Designing a nanobody against Armadillo repeat-containing protein 8

The binder covers a mostly helical surface of Armadillo repeat-containing protein 8 from Rhabditida, where aromatic and aliphatic side chains lie among charged and polar ones. Every structure here is a model, and each gain, loss or tie is estimated by computation rather than measured.

Target sequence: MPQTLQASAGALQNLAACQFDPSVNVRACVRTEKGLPVLVELLRLHDDKVVCAVTTALRNLSLDQRNRELIGKYAMKDLVAKLPQAGQGCRDPSVSDATVGAVLGILFETVRHSADFTRNIHECGGTERLRSLASSYPVYSGRICKYASQVLWILV

Starting nanobody: QVQLVESGGGLVQAGGSLRLSCAASGSTLEILAMGWYRQAPGKQREVVATSNILGRTKYADSVKGRFTISRDNDKNTVDLQMNNLKPEDTADYYCRALGLVSGDDLEDYWGQGTQVTVSS

Modelled complex:
């Protein structure tokens, strides 16, 4: 079922991509039609192509306030877990740069709106992972290291 | 584009106080964090104090208890109250702001700097 799940995540990603057209209504519809629970389950798969599509879809969905609340409540632990573990300065080869970038975007969009997300991210171990990522050049690209540093600036 | 204007630097005797101020102007974009950095001659620029839009503050260990950062979100200003100044605090002080430019594009802005000299 991984390819069917990847296709479903890809379809949701495409439908949620536009900010100023019918996709705004689609983002609201995905929330009420069990789309977020499906996306959260897909984050746990060991297939980065699927996880990348899901995190990208969740990044786009996080532009909506109600979706940010649901993402914070139900997905944050799984999202933070996609960031490399602190301590070794190591790259996790099972998680792509694109997935890491999308996770950073979700963290940024959530944490800039409410201190509740800050606490949630701290409790998931996100602060340590972000510190390690911010100082990980050249293991991670300069863009990712800078973005992690910017998210930390808001978070702490 | 955001412009940062610093004021309040100068010459002060050890043990004295100064208050630095920085105002962000120009853009309707959201300023997510502001802070103060400093650079002494021959040294790398270092963070002194930061404040984010959610009200969290952070200080360098060398200034804790002596410096206080305060932010006015309505005016997009950040001040640094510097008490019990030491010659080691002599540096150019720079205001920094993190702004949201478009969508999720973030940009760092820096002021021109203001000189603080602490004489013994």
């Amino acid at each position: 079922m991984p390819q069917t799940l990847q296709a479903s995540a890809g379809a949701l990603q495409n439908l949620a991509a536009c900010q100023f057209d019918p996709s705004v209504n689609v983002r609201a519809c995905v929330r009420t039609e069990k789309g977020l629970p499906v996306l959260v389950e897909l984050l746990r798969l060991h297939d980065d192509k699927v996880v990348c599509a899901v995190t990208t879809a969740l990044r786009n969905l996080s532009l909506d306030q109600r979706n940010r609340e649901l993402i914070g409540k139900y997905a944050m632990k799984d999202l933070v877990a996609k960031l490399p573990q602190a301590g070794q300065g190591c790259r996790d080869p099972s998680v792509s740069d694109a997935t890491v970038g999308a996770v950073l975007g979700i963290l940024f969009e959530t944490v800039r709106h409410s201190a509740d997300f800050t606490r949630n991210i701290h409790e998931c171990g996100g602060t340590e992972r972000l510190r390690s990522l911010a100082s990980s050049y050249p293991v991670y690209s300069g863009r990712i290291c800078k973005y992690a540093s910017q998210v930390l600036w808001i978070l702490v | 584009q955001v412009q940062l204007v610093e004021s309040g630097g100068g010459l002060v005797q050890a043990g004295g106080s100064l208050r630095l101020s920085c105002a962000a102007s120009g853009s309707t974009l959201e300023i997510l964090a502001m802070g103060w950095y400093r650079q002494a001659p021959g040294k790398q620029r270092e963070v002194v104090a930061t404040s984010n839009i959610l009200g969290r503050t952070k200080y360098a260990d060398s200034v804790k208890g002596r410096f206080t950062i305060s932010r006015d979100n309505d005016k997009n200003t950040v001040d640094l109250q510097m008490n019990n100044l030491k010659p080691e605090d002599t540096a150019d002080y720079y205001c920094r702001a993190l702004g949201l430019v478009s969508g999720d594009d973030l940009e760092d802005y820096w002021g021109q700097g203001t000189q603080v000299t602490v004489s013994s």

Numbering runs sequentially along each chain, without an antibody scheme. At the start, the binder's Ala33, Thr50, Arg96 and Leu98 surround target Trp153. Its Leu32, Leu100 and Leu106 rest against target Phe108, and its Glu30 forms a salt bridge with target Arg112. All substitutions are in the binder, and the starting design is the first running best.

1. Problem: What does Arg96→Trp do in CDR3? Solution: The variant scores below the running best. Arg96 lies against target Trp153, whereas the tryptophan variant has no reliable placement. A rigid double ring may not fit where a flexible chain does. Arg96 stays.

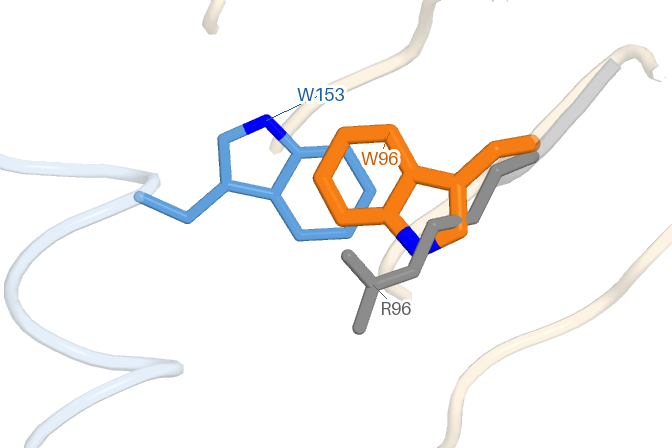
Arg96→Trp near target Trp153, overlaid on the earlier pose, with the old side chain gray, the new one orange and target residues blue. Throughout, dashed lines are the polar contacts of just the one model drawn; only those that persist from model to model count as bonds in the text.

2. Problem: How do Thr50→Arg and Ser51→Thr fare together in CDR2? Solution: They score above the running best and are both kept. Arg50 touches target Trp153 as threonine did, and position 51, previously without a lasting contact, makes a backbone hydrogen bond to it. Binder Asn52 also gains a bond to the Trp153 backbone, and Leu54 reaches target Val111. The loop seems better seated, though neither substitution can take sole credit.

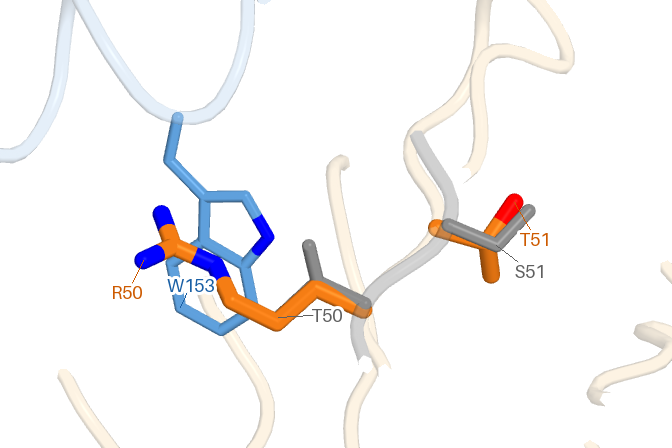
Thr50→Arg and Ser51→Thr beside target Trp153.

3. Problem: What follows from Ala33→Ile in CDR1? Solution: This variant scores far below the running best. Alanine's methyl group sits against target Trp153, and with isoleucine the complex cannot be modelled with confidence. There is probably too little room for a branched side chain, so Ala33 remains.

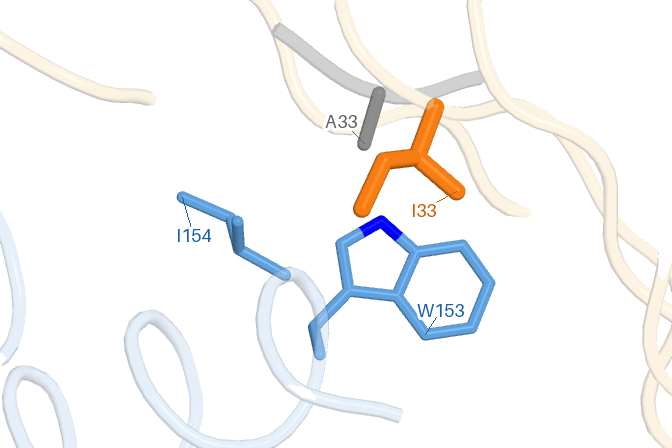
Ala33→Ile with target Trp153 and Ile154.

4. Problem: Where does Asp108→Tyr in CDR3 leave the design? Solution: It scores above the running best, and Tyr108 is carried forward. Aspartate offers a hydrogen bond to target Gln150. Tyrosine lies against target Lys146, Gln150 and Trp153, and hydrogen-bonds to Ser149 and the Gln150 backbone. A broad ring with a polar tip appears to suit this mixed surface, even though binder Leu54 loses touch with target Val111.

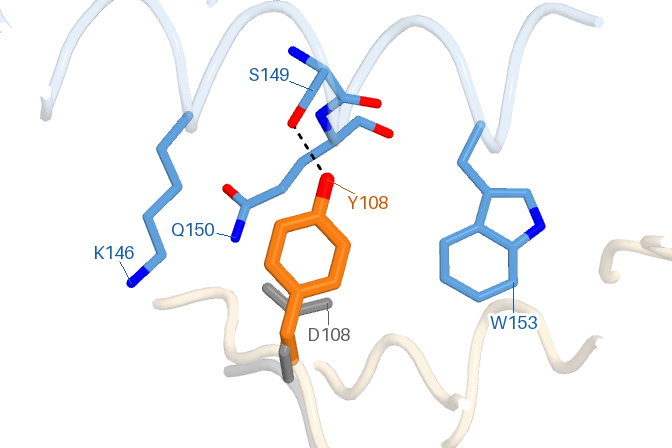
Asp108→Tyr among target Lys146, Ser149, Gln150 and Trp153.

5. Problem: What is the effect of Asn52→Trp in CDR2? Solution: The result scores far below the running best. Asn52 hydrogen-bonds to the backbone of target Trp153 and Ile154 and nestles against Ile154. Tryptophan leaves the binder's position uncertain, plausibly because its bulk cannot reproduce the small amide's bonding. Asn52 is retained.

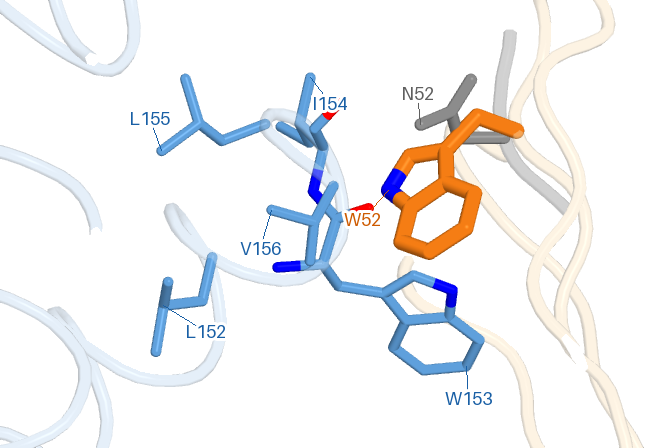
Asn52→Trp overlaid on the earlier pose, beside target residues Leu152 to Val156.

6. Problem: What happens with Gly35→Leu in CDR1 and Asp104→Ser in CDR3? Solution: The pair scores below the running best and is dropped. Leu35 presses on target Trp153, which glycine only grazes. Ser104, however, loses aspartate's salt bridge with target Arg59 and its contact with target Phe108, and binder Tyr108 loses both hydrogen bonds. The added packing apparently fails to cover these losses, but the blame cannot be divided.

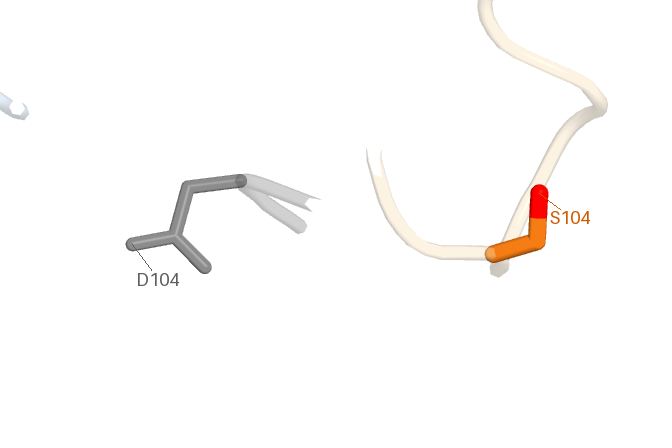
Asp104→Ser, with the old binder overlaid on the new pose and no target residue near enough to draw.

7. Problem: How does Thr51→Ser combine with Tyr108→Asp? Solution: Together they score far below the running best, which stands. Ser51 only brushes target Trp153, without the backbone hydrogen bond. Asp108 hardly reaches target Lys146, Gln150 and Trp153, and tyrosine's hydrogen bonds are gone. Either loss could contribute.

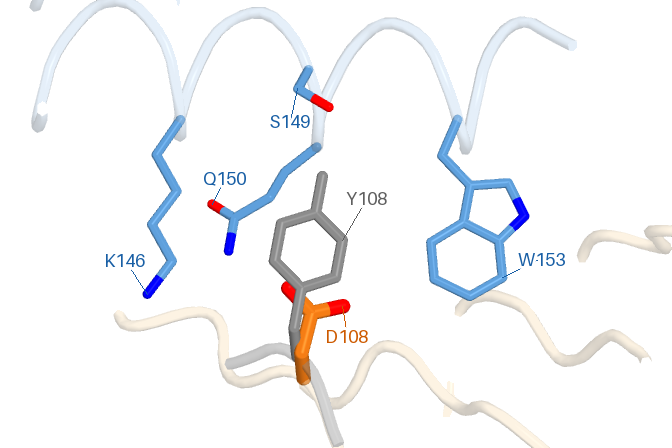
Tyr108→Asp with target Lys146, Ser149, Gln150 and Trp153.

8. Problem: What comes of Arg50→Thr with Leu54→Ile in CDR2? Solution: Scoring far below the running best, this variant is set aside. Position 50 still touches target Trp153, while position 54 trades target Ser114 for Ala115. Such small contact changes do not explain so large a drop.

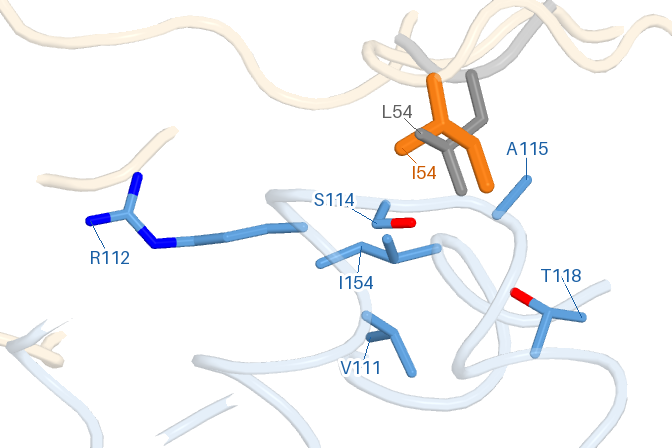
Leu54→Ile near target Val111, Arg112, Ser114, Ala115, Thr118 and Ile154.

9. Problem: How does the design respond to Tyr108→Gln? Solution: It scores far below the running best. Glutamine keeps the contact with target Trp153 but loses those with Lys146, Ser149 and Gln150. Hydrogen-bonding ability alone seems insufficient without the ring's reach and shape, and Tyr108 stays.

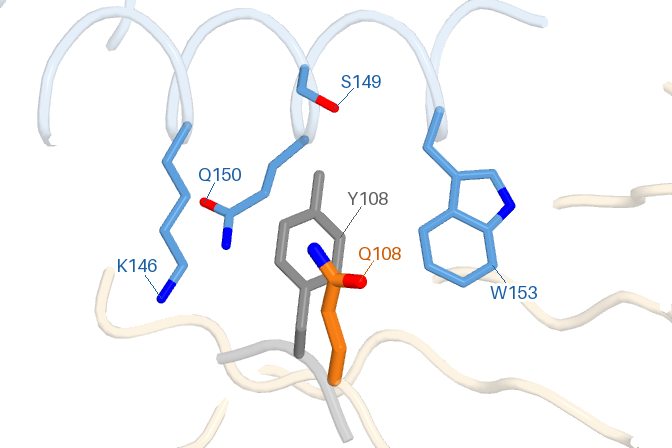
Tyr108→Gln facing target Lys146, Ser149, Gln150 and Trp153.

10. Problem: What about Ala33→Ile together with Ala97→Phe in CDR3? Solution: The combination scores far below the running best, so both alanines remain. Ala33 rests on target Trp153 and Ala97 skims it, but the variant has no dependable pose. Ile33 already has this effect alone, so we learn little about Phe97.

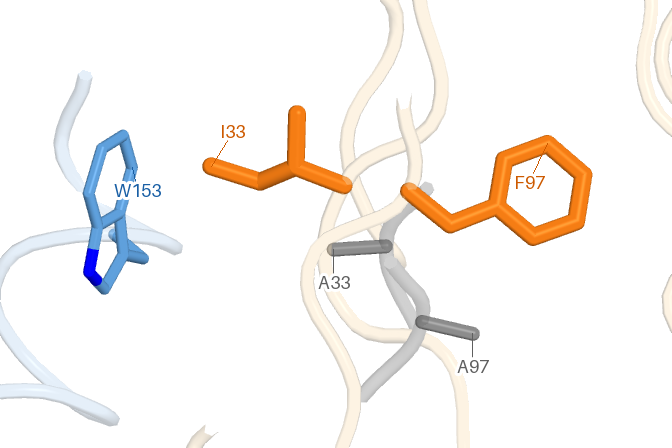
Ala33→Ile and Ala97→Phe around target Trp153.

11. Problem: How do Arg56→Lys in CDR2 and Leu98→Ile in CDR3 turn out? Solution: They score far below the running best and are discarded. Arg56 lies against target Thr118 and Val156, and Leu98 against target Gln150, Trp153 and Ile154. The variant cannot be placed confidently. Charge and hydrophobicity are preserved, which suggests that shape matters at one or both sites.

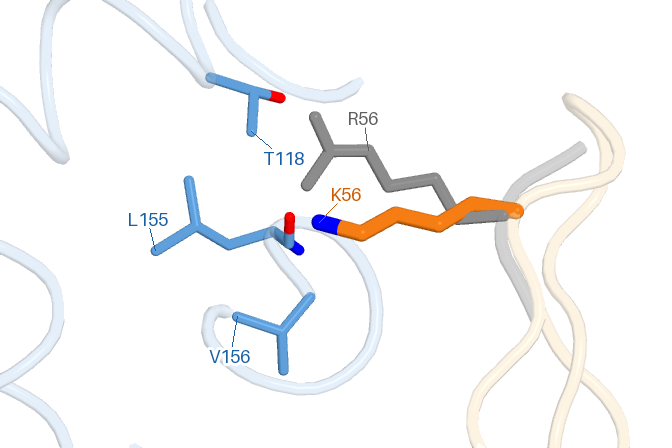
Arg56→Lys overlaid on the earlier pose, near target Thr118, Leu155 and Val156.

12. Problem: What results from Lys58→Ala in CDR2 plus Tyr108→Leu? Solution: This pair scores far below the running best and is not kept. Alanine removes a positive charge close to target Arg131, while leucine lacks the ring and hydroxyl that engage the patch around target Gln150. No trustworthy pose emerges. Losing tyrosine is the likelier cause, given variant 9, although Ala58 is not tested alone.

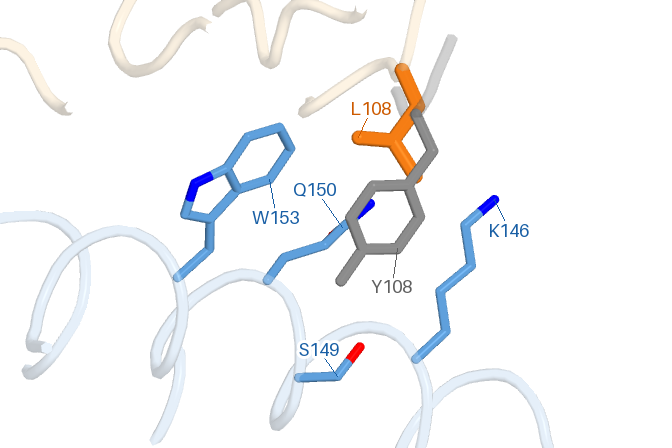
Tyr108→Leu beside target Lys146, Ser149, Gln150 and Trp153.

13. Problem: Where do Arg50→Ser and Leu54→Arg take the design? Solution: The variant scores above the running best and replaces it. Ser50 maintains contact with target Trp153. Where leucine touches target Ser114, Arg54 spans Ser114 and Ala115 and hydrogen-bonds to the Arg112 backbone. A long hydrogen-bond donor plausibly suits this polar edge, though Ser50 may share the credit. The gain comes despite losing the salt bridge between binder Asp104 and target Arg59.

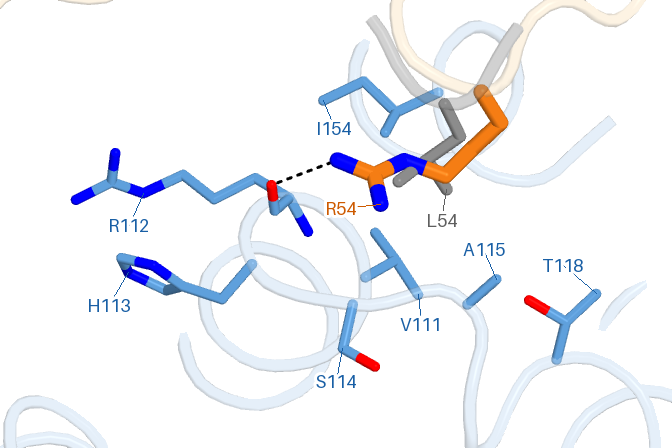
Leu54→Arg alongside target residues Val111 to Ala115, Thr118 and Ile154.

14. Problem: What do Ser50→Arg and Ile53→Tyr do in CDR2? Solution: They score far below the running best, and neither is adopted. Position 50 stays on target Trp153. Ile53 scarcely meets target Ile154, whereas Tyr53 leans on target Arg112 and hydrogen-bonds to the backbone of Val111, Arg112 and His113. Binder Asp104 regains its salt bridge, but Asn52 loses its bond to the Trp153 backbone. That loss may signal a shifted loop, yet the contacts hardly account for the size of the fall.

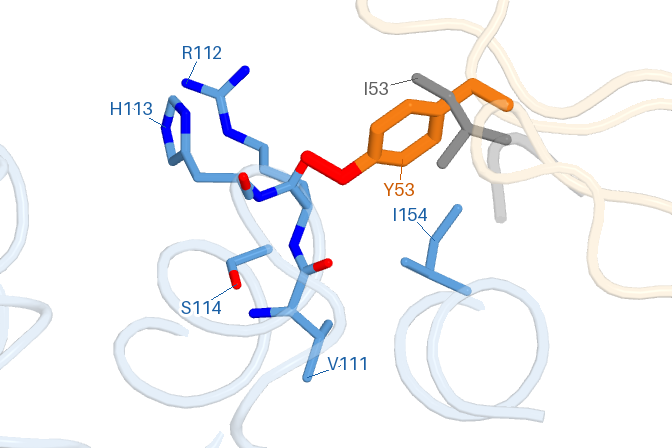
Ile53→Tyr near target residues Val111 to Ser114 and Ile154.

15. Problem: How does Ser50→Asp fare with Thr51→Arg? Solution: This variant scores below the running best and is left behind. Asp50 keeps touching target Trp153 and adds a hydrogen bond to it, while position 51 is marginal before and after. Binder Arg56 gains a bond to the target Val156 backbone, and Lys58 reaches Trp153. However, binder Ala33 leaves Trp153, Asn52 loses its bond to the Ile154 backbone, and Arg54 leaves target Ala115. The new contacts seem worth less than those they displace.

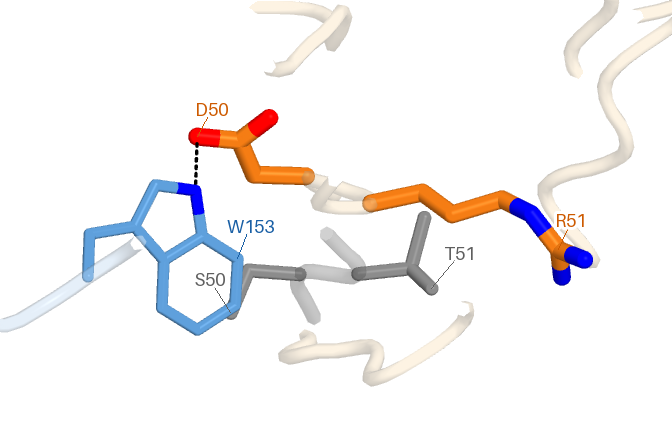
Ser50→Asp and Thr51→Arg next to target Trp153.

16. Problem: What does Tyr108→Asp do on its own? Solution: It scores far below the running best, so tyrosine is kept. Its packing and hydrogen bonds shrink to a hydrogen bond with target Gln150, and binder Glu107 loses its salt bridge with target Lys146. As in variant 4, the ring appears to secure this end of CDR3.

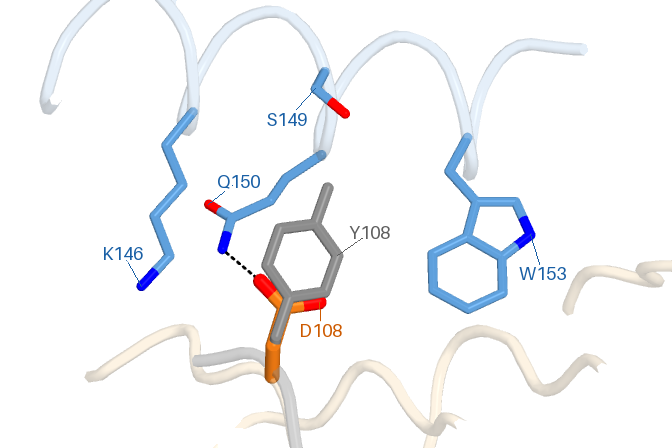
Tyr108→Asp against target Lys146, Ser149, Gln150 and Trp153.

The overall best is variant 13, which scores far above the start and has a confidently predicted interface. It carries Thr50→Ser, Ser51→Thr, Leu54→Arg and Asp108→Tyr.

Final sequence: QVQLVESGGGLVQAGGSLRLSCAASGSTLEILAMGWYRQAPGKQREVVASTNIRGRTKYADSVKGRFTISRDNDKNTVDLQMNNLKPEDTADYYCRALGLVSGDDLEYYWGQGTQVTVSS

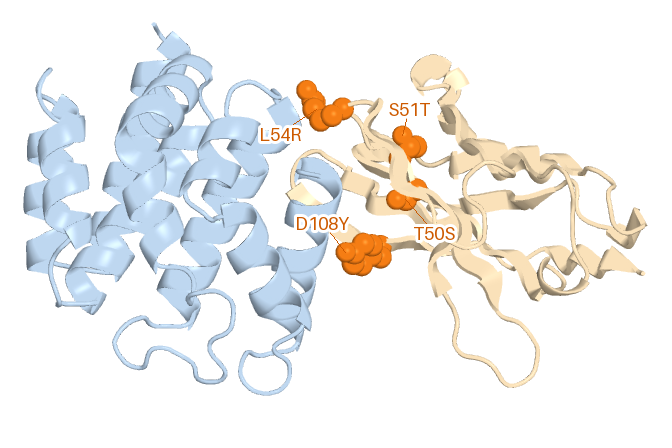
The final complex, with the target pale blue, the binder pale orange and side chains that differ from the start as orange spheres.

What does this target want from a binder? The predictions favor a close fit around target Trp153 and Ile154: a small Ala33, a flexible Arg96, a leucine at 98, and Asn52 bonding to the target backbone. Position 50 touches Trp153 with every side chain tried, and no variant isolates its preference or that of Thr51.

The best-supported gain is binder Tyr108, whose ring and hydrogen bonds engage target Lys146, Ser149, Gln150 and Trp153. Arg54, paired with Ser50, is favored along target Arg112 to Ala115. The model also retains binder Leu32, Leu100 and Leu106 over target Phe108, Arg56 against target Val156, and salt bridges from binder Glu30 and Glu107 to target Arg112 and Lys146, though none of these binder residues is varied alone.

The predictions disfavor bulky replacements at binder positions 33, 52 and 96, replacing Tyr108 with aspartate or glutamine, and combinations that add contacts while costing Asn52 or Tyr108 their hydrogen bonds.